Client: The target is a bacterial KilA-N DNA-binding domain-containing protein: MDIQAIQQIIFYVRGQRVILDFHLAELYEVETKILKQAVRRNIERFPDDFMFELTKDEINSLIHNIRSQSVIFNWPSITYTPFAFTEQGVAMLSSVLRSERAIKVNI

My starting nanobody, numbered sequentially, is: QVQLVESGGGVVQTGDSLMLSCTVSGHTERYNLTGWFRQTPRKQREFVAAISRTGGITIYGNSVKGRFTVSRDNAKNMVYLRMNSLKPEDTAVYFCAVGDPALLFNPDPNAYGYWGQGTQVTVSS

A model of the two together, with the target as the first chain:
């Protein structure tokens, strides 16, 4: 009974392993909106091999593949296209979020 | 400044279940991921499972999917590893550790920040 309790958060998109913005927001305990705003303020630190925005076709393909597999996954009720982060992108995101937290404390 | 203490190890038979506990204390606000690793002699530490601080995200190594369950009780500062259907190859010293979510892609033991002392699990044939 244990496979159905396992969340899948790493997907393959464009031949790369990625984690999506809403899962990273949960992991870092911030709102997805706040996470995305931090990325945009620091966009020069996120080249295309760190972070990219999913297309609607990519989103639909992910949803279809999840439904065709016995994997428990609830796609959030959102109308925006998620940001996808590679391993390098998640490392950069961690640095960006930590730096912005330090700046806010000092203000 | 984070302290981790594992408990619950022991000697069991093939097919048995066992639950390990990890007490996590200290300043944990930078460490959003708690992971379980195991190590046998002559091998590097192998990733077993991880859980987010909220408990909402869990990840498992391929060798333990379907048999092991990670969970947590934040009121008690505890992270648990329930191990079902144990096999002799599960024999190892089990460690808990805390780290950054970036480690989900590559659970390199050298990148985790704080570690416990480990607890021995031995599974007899």
């Amino acid at each position: 009974m244990d496979i159905q309790a396992i969340q899948q958060i790493i997907f393959y998109v464009r031949g790369q392993r990625v984690i999506l913005d809403f899962h990273l927001a949960e992991l870092y305990e911030v709102e997805t909106k706040i996470l995305k705003q931090a990325v945009r303020r620091n966009i020069e630190r996120f080249p295309d091999d760190f972070m990219f925005e999913l297309t609607k076709d990519e989103i639909n393909s992910l949803i279809h593949n999840i439904r065709s597999q016995s994997v428990i996954f609830n796609w959030p009720s959102i109308t925006y296209t998620p940001f996808a982060f590679t391993e390098q992108g998640v490392a950069m995101l961690s640095s960006v979020l930590r730096s912005e937290r330090a700046i806010k404390v000092n203000i | 400044q984070v302290q981790l203490v594992e408990s619950g190890g022991g000697v069991v038979q093939t097919g048995d279940s066992l639950m390990l506990s990890c007490t996590v204390s200290g300043h944990t606000e930078r460490y959003n991921l708690t992971g379980w690793f195991r190590q046998t002699p002559r091998k590097q530490r192998e990733f077993v499972a991880a859980i987010s601080r909220t408990g909402g995200i869990t990840i498992y190594g391929n060798s333990v999917k379907g048999r092991f369950t990670v969970s947590r009780d934040n009121a008690k500062n505890m992270v648990y590893l329930r191990m079902n259907s144990l096999k002799p190859e599960d024999t190892a010293v089990y460690f808990c550790a805390v780290g950054d979510p970036a480690l989900l892609f590559n659970p390199d033991p050298n990148a985790y920040g704080y570690w416990g002392q480990g607890t021995q699990v031995t599974v007899s044939s």

Consultant: All structures and outcomes here are computed predictions, with no measured affinities behind them.

Client: Which way would Arg30Tyr, Arg53Tyr and Phe105His together move binding?

Consultant: Sharply downward, by prediction, with no reliable pose. In the starting design, CDR1's Arg30 only grazes the target, CDR2's Arg53 forms a salt bridge with target Glu29, and CDR3's Phe105 nestles against target Arg17, Val18, Ile19, Thr86, Glu87 and Val90. Disturbing either of the last two could be costly.

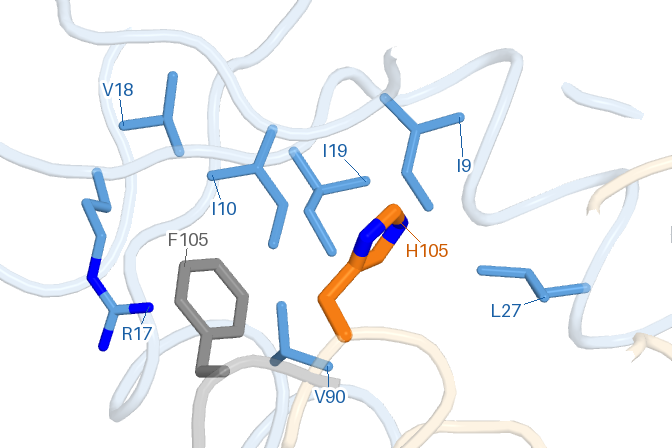
Phe105His overlaid on the earlier pose near target Arg17, Ile19 and Val90, with the old side chain gray, the new orange and target residues blue. These views use one predicted model apiece and draw its polar contacts as dashes; the discussion ignores those that don't recur across predictions.

Client: My colleague thinks Ala102Leu binds more poorly than the reference, still the starting design. True?

Consultant: No, predicted binding is comparable. This CDR3 alanine touches target Val90, and leucine also reaches Glu87 and Ala91. The extra bulk fits without clear benefit, so the reference stays.

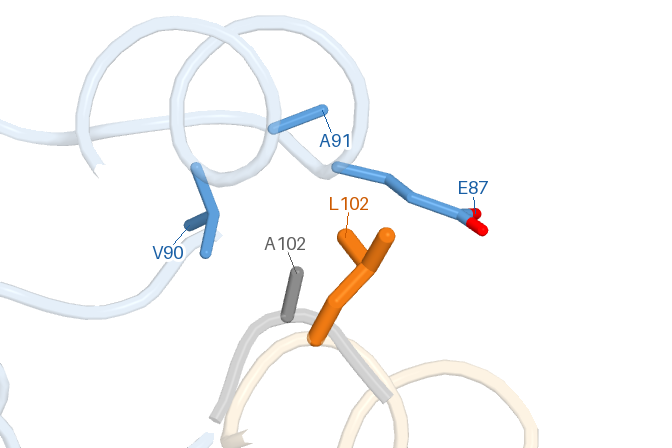
Ala102Leu beside target Glu87, Val90 and Ala91.

Client: Is Pro101Val, next door, favourable?

Consultant: It is predicted neutral and isn't kept. Valine retains proline's contacts with target Leu27 and Tyr28 and adds Val90. However, binder Ala102 loses Val90 and binder Asp100 loses its hydrogen bond to Tyr28, perhaps cancelling the gain.

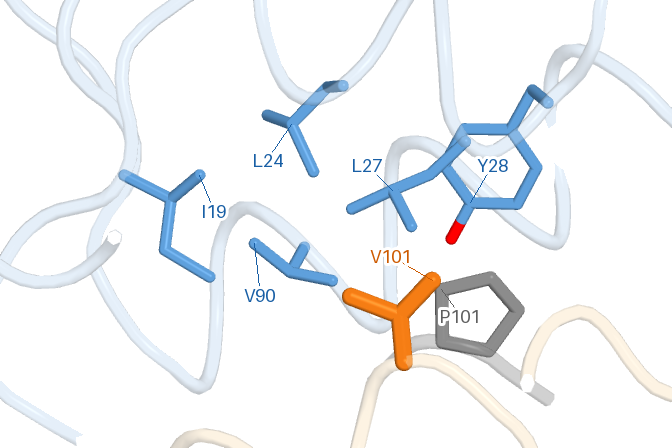
Pro101Val among target Leu27, Tyr28 and Val90.

Client: Is the variant with Ile57Gln and Ala102Asp predicted to be the better binder?

Consultant: No, predicted far worse, without a trustworthy pose. CDR2's Ile57 normally rests against target Ile9, His23, Glu26 and Leu27. Both changes put polar groups on partly hydrophobic surfaces, a plausible but unseparated cost.

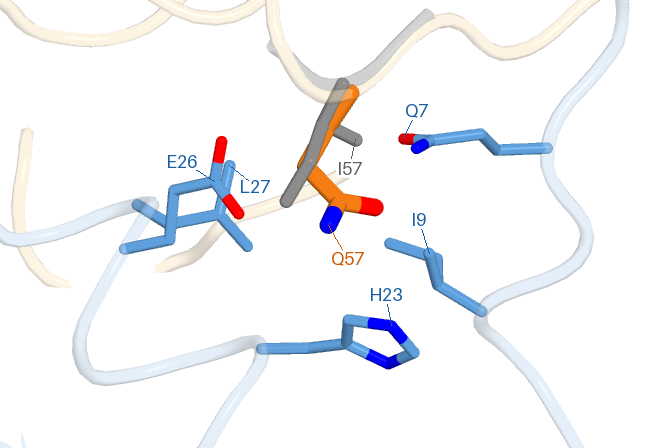
Ile57Gln overlaid on the earlier pose near target Ile9, His23, Glu26 and Leu27.

Client: If I introduce Arg53His and Asp100Phe, does binding go down?

Consultant: No, it holds steady in the prediction, though the pose shifts. Histidine replaces the salt bridge to target Glu29 with a hydrogen bond. Phenylalanine gives up aspartate's hydrogen bonds to target Tyr28 and Ser94, merely brushing Arg98. Neither original charge seems essential, but the reference stays.

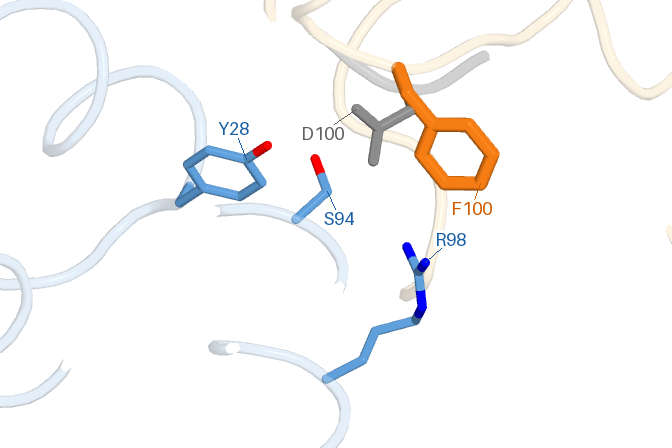
Asp100Phe near target Tyr28, Ser94 and Arg98.

Client: Does Leu104Tyr undermine what the reference does well?

Consultant: Yes, the predicted loss is large. This CDR3 leucine sits against target Ile19 and Leu27, whereas tyrosine only skims Ile10 and Arg17. Its larger ring probably cannot settle into that hydrophobic spot.

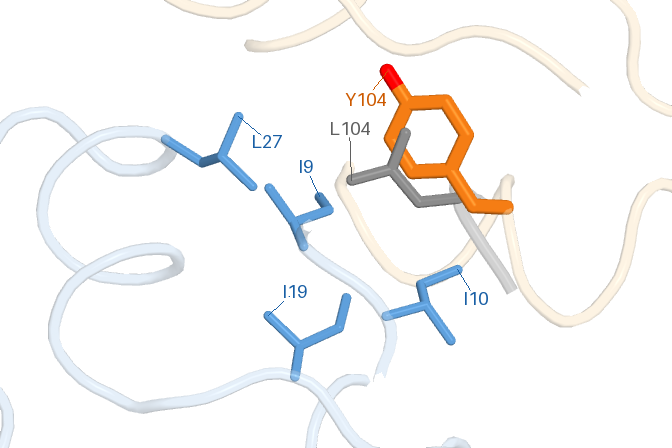
Leu104Tyr near target Ile10, Ile19 and Leu27.

Client: In what direction would Thr54Asp, Ile59Phe and Ala102Asp take binding?

Consultant: Far downward in the model, leaving no dependable pose. In CDR2, Thr54 touches target Glu29 and Ile59 touches Ile9. Aspartate 54 might repel that glutamate, phenylalanine might crowd Ile9, and aspartate 102 again brings charge toward target Val90. Any could be responsible.

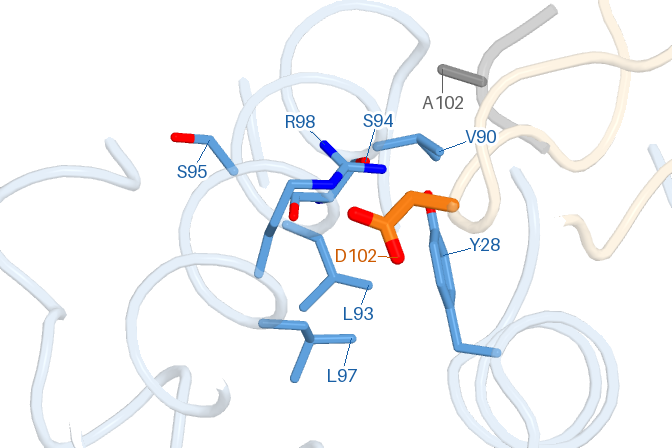
Ala102Asp overlaid on the earlier pose near target Tyr28, Val90 and Ser94.

Client: Would my colleague be right that Asn32Gln with Pro101Val binds more poorly?

Consultant: No, it is predicted to bind more strongly and becomes the reference. CDR1's Asn32 hydrogen-bonds to target Glu29 and the Leu27 backbone. Glutamine instead lies against Leu27 and Tyr28, alongside the binder's Val101, which again adds Val90. Valine alone was neutral, so the gain seems to need glutamine, alone or in partnership.

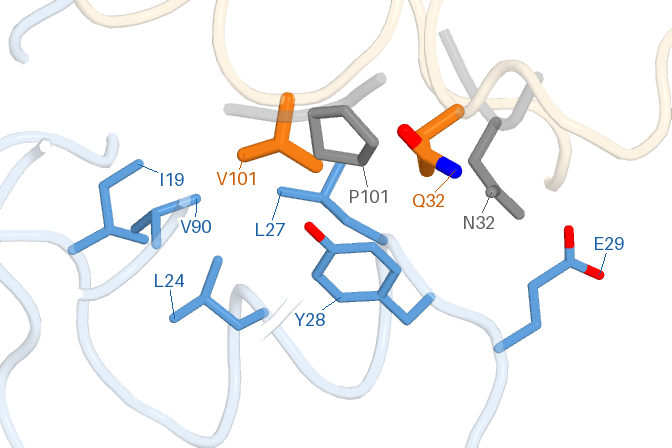
Pro101Val and Asn32Gln around target Leu27, Tyr28, Glu29 and Val90.

Client: Is Ala102Leu favourable on this background?

Consultant: Yes, predicted favourable, and it is carried forward. With Val101 beside it, Ala102 has no stable target contact, while leucine reaches target Val90 and Ala91. Restoring lost contact may be why a previously neutral change now helps.

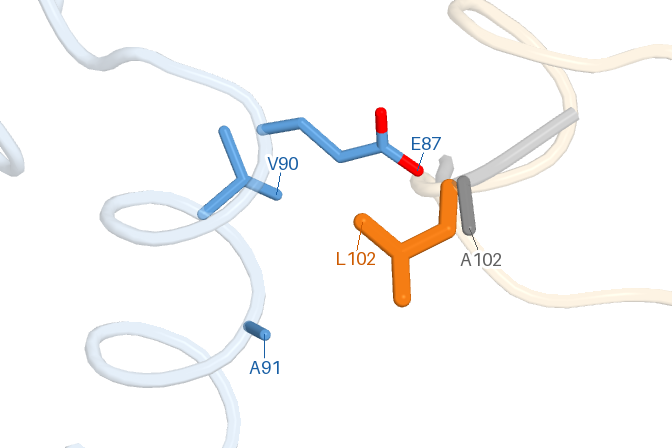
Ala102Leu near target Glu87, Val90 and Ala91.

Client: Does Gly56Met give a better binder?

Consultant: No, it is predicted comparable and isn't adopted. This CDR2 position swaps a backbone hydrogen bond to target Gln7 for side-chain contact with Glu26, apparently an even trade.

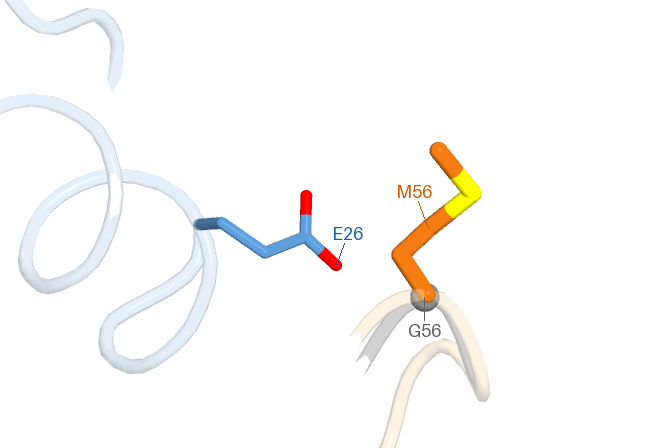
Gly56Met beside target Glu26.

Client: If I add Leu102Phe, Leu104Ile and Asn106Tyr in CDR3, does binding drop?

Consultant: Yes, it is expected to drop. Phenylalanine keeps target Val90 and Ala91, isoleucine adds Ile9 and Ile10 to Ile19, and tyrosine preserves asparagine's hydrogen bond to Glu87. Binder Phe105 loses target Ile10, but the contacts don't really explain the decline.

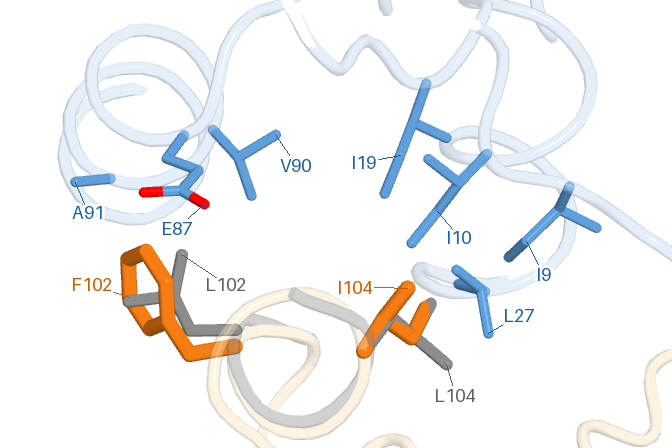
Leu104Ile and Leu102Phe near target Ile9, Ile10, Ile19, Val90 and Ala91.

Client: Does Phe105His by itself undermine the reference?

Consultant: Yes, severely, in the prediction. Histidine still touches target Arg17, Ile19, Glu87 and Val90, but loses Ile10, Thr86 and the backbone hydrogen bond to Arg17. A smaller, more polar ring probably fills this site poorly, which could also account for the first step's outcome.

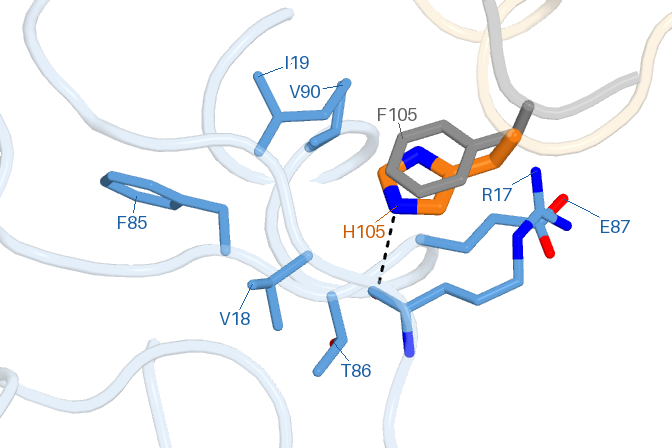
Phe105His among target Arg17, Ile19, Thr86, Glu87 and Val90.

Client: Where would Leu103Val, Asn110Ser and Tyr112Trp move binding?

Consultant: Upward, by prediction, and all three join the reference. None of these CDR3 positions had a lasting target contact, and only tryptophan now grazes Met1. The pose shifts: framework Phe47 meets target Met1 and Ala5, and the binder's Gly56 backbone hydrogen-bonds to Glu26, while other contacts lapse. The benefit may be indirect, through loop shape, and no single change can claim it.

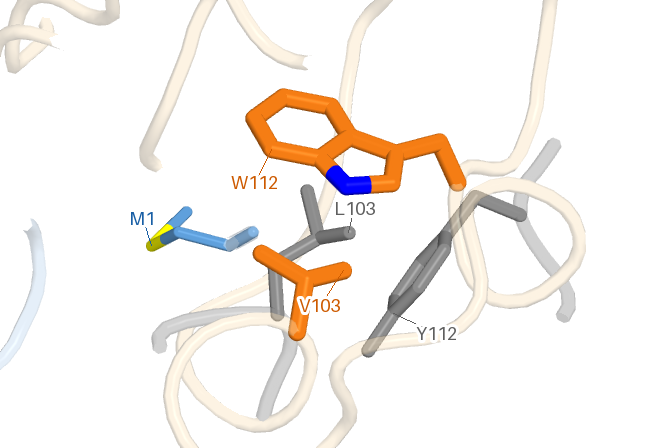
Tyr112Trp and Leu103Val, shown with target Met1.

Client: My colleague expects Ile57Met with Phe105Asp to bind more poorly. Is that so?

Consultant: Yes, predicted binding is much poorer. Methionine keeps isoleucine's target partners. Aspartate gains a salt bridge to target Arg17 but abandons Ile10, Ile19, Thr86 and Val90. Given the histidine result, losing phenylalanine is the likelier cause.

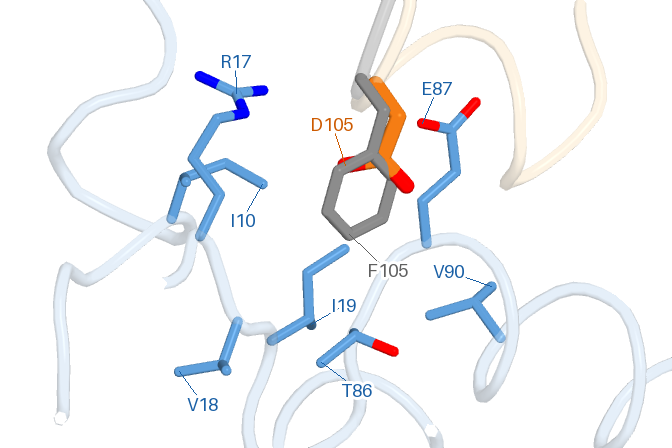
Phe105Asp near target Arg17, Ile19, Glu87 and Val90.

Client: Are Gln32Asn, Thr34Phe and Trp112Tyr favourable together?

Consultant: No, predicted unfavourable. Asparagine trades contact with target Leu27 and Tyr28 for a hydrogen bond to the Leu27 backbone. CDR1 position 34 has no steady contact either way. Tyr112 no longer brushes target Met1, and binder Phe47, Leu104 and Pro107 lose it too. Either reversal might matter, as might the new phenylalanine.

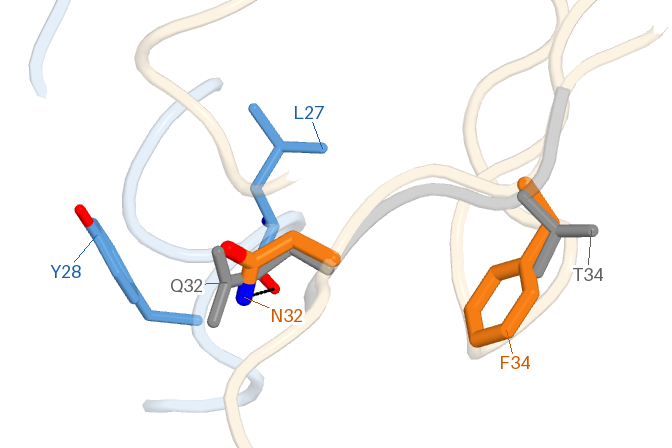
Gln32Asn and Thr34Phe, shown with target Leu27 and Tyr28.

Client: Would Ser52Lys, Leu102Arg and Leu104Val make the better binder?

Consultant: No, predicted far worse, with a shifted pose. In CDR2, lysine gains a salt bridge to target Glu29 where serine hardly reached the target. Arginine keeps target Ala91 but loses Glu87 and Val90, and valine exchanges Met1 for Ile19. Binder Gln32 and Leu33 also leave target Leu27. Lost hydrophobic contact may outweigh the new charge pair.

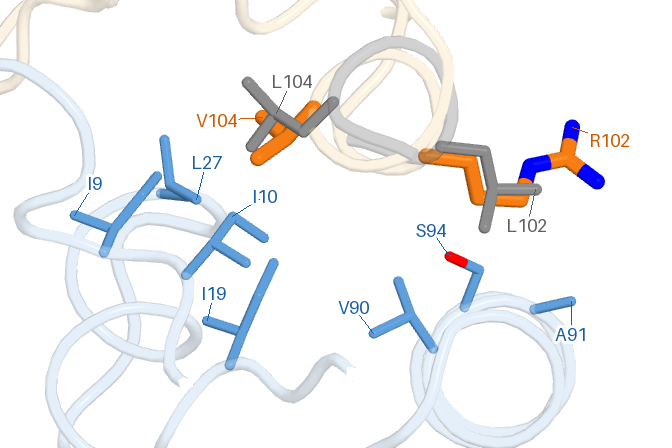
Leu104Val and Leu102Arg near target Ile9, Ile19, Val90 and Ala91.

Client: If I introduce Ile57Arg, does binding fall?

Consultant: No, modelled binding holds steady, and the reference stays. Arginine keeps target Ile9, loses His23 and Leu27, and forms a salt bridge with Glu26. That seems to compensate, although binder Thr54 and Gly56 lose their hydrogen bonds to Glu26.

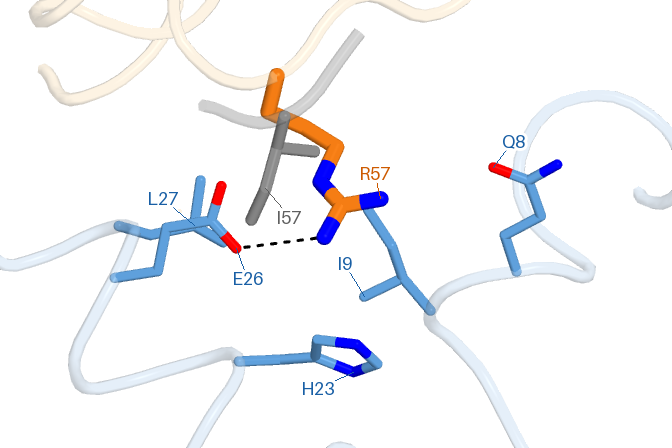
Ile57Arg near target Ile9, His23, Glu26 and Leu27.

Client: Which design is best overall?

Consultant: The one carrying Asn32Gln, Pro101Val, Ala102Leu, Leu103Val, Asn110Ser and Tyr112Trp. It has a confidently modelled interface and is predicted to bind far better than the start: QVQLVESGGGVVQTGDSLMLSCTVSGHTERYQLTGWFRQTPRKQREFVAAISRTGGITIYGNSVKGRFTVSRDNAKNMVYLRMNSLKPEDTAVYFCAVGDVLVLFNPDPSAWGYWGQGTQVTVSS

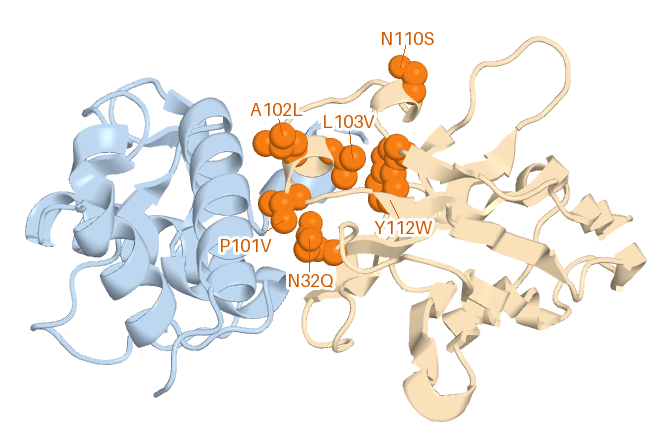
The final complex, with the target pale blue, the binder pale orange and changed side chains as orange spheres.

Client: What does this target want from a binder?

Consultant: The predictions favor hydrophobic contact led by CDR3: phenylalanine at 105 against target Ile10, Arg17, Ile19 and Val90, leucine at 104 by Ile9 and Ile10, and leucine at 102 over Val90 and Ala91. Binder Gln32 and Val101 together cover target Leu27 and Tyr28. Val103, Ser110 and Trp112 help as a group, perhaps indirectly.

CDR2 is more accommodating, taking isoleucine or arginine at 57 beside target Ile9 and Glu26, and arginine or possibly histidine at 53 facing Glu29.

The predictions argue against histidine at 105 and tyrosine at 104. Charges at 102 or 105 also look risky, though they appear only alongside other changes. Above all, avoid trading CDR3's hydrophobic fit for a salt bridge.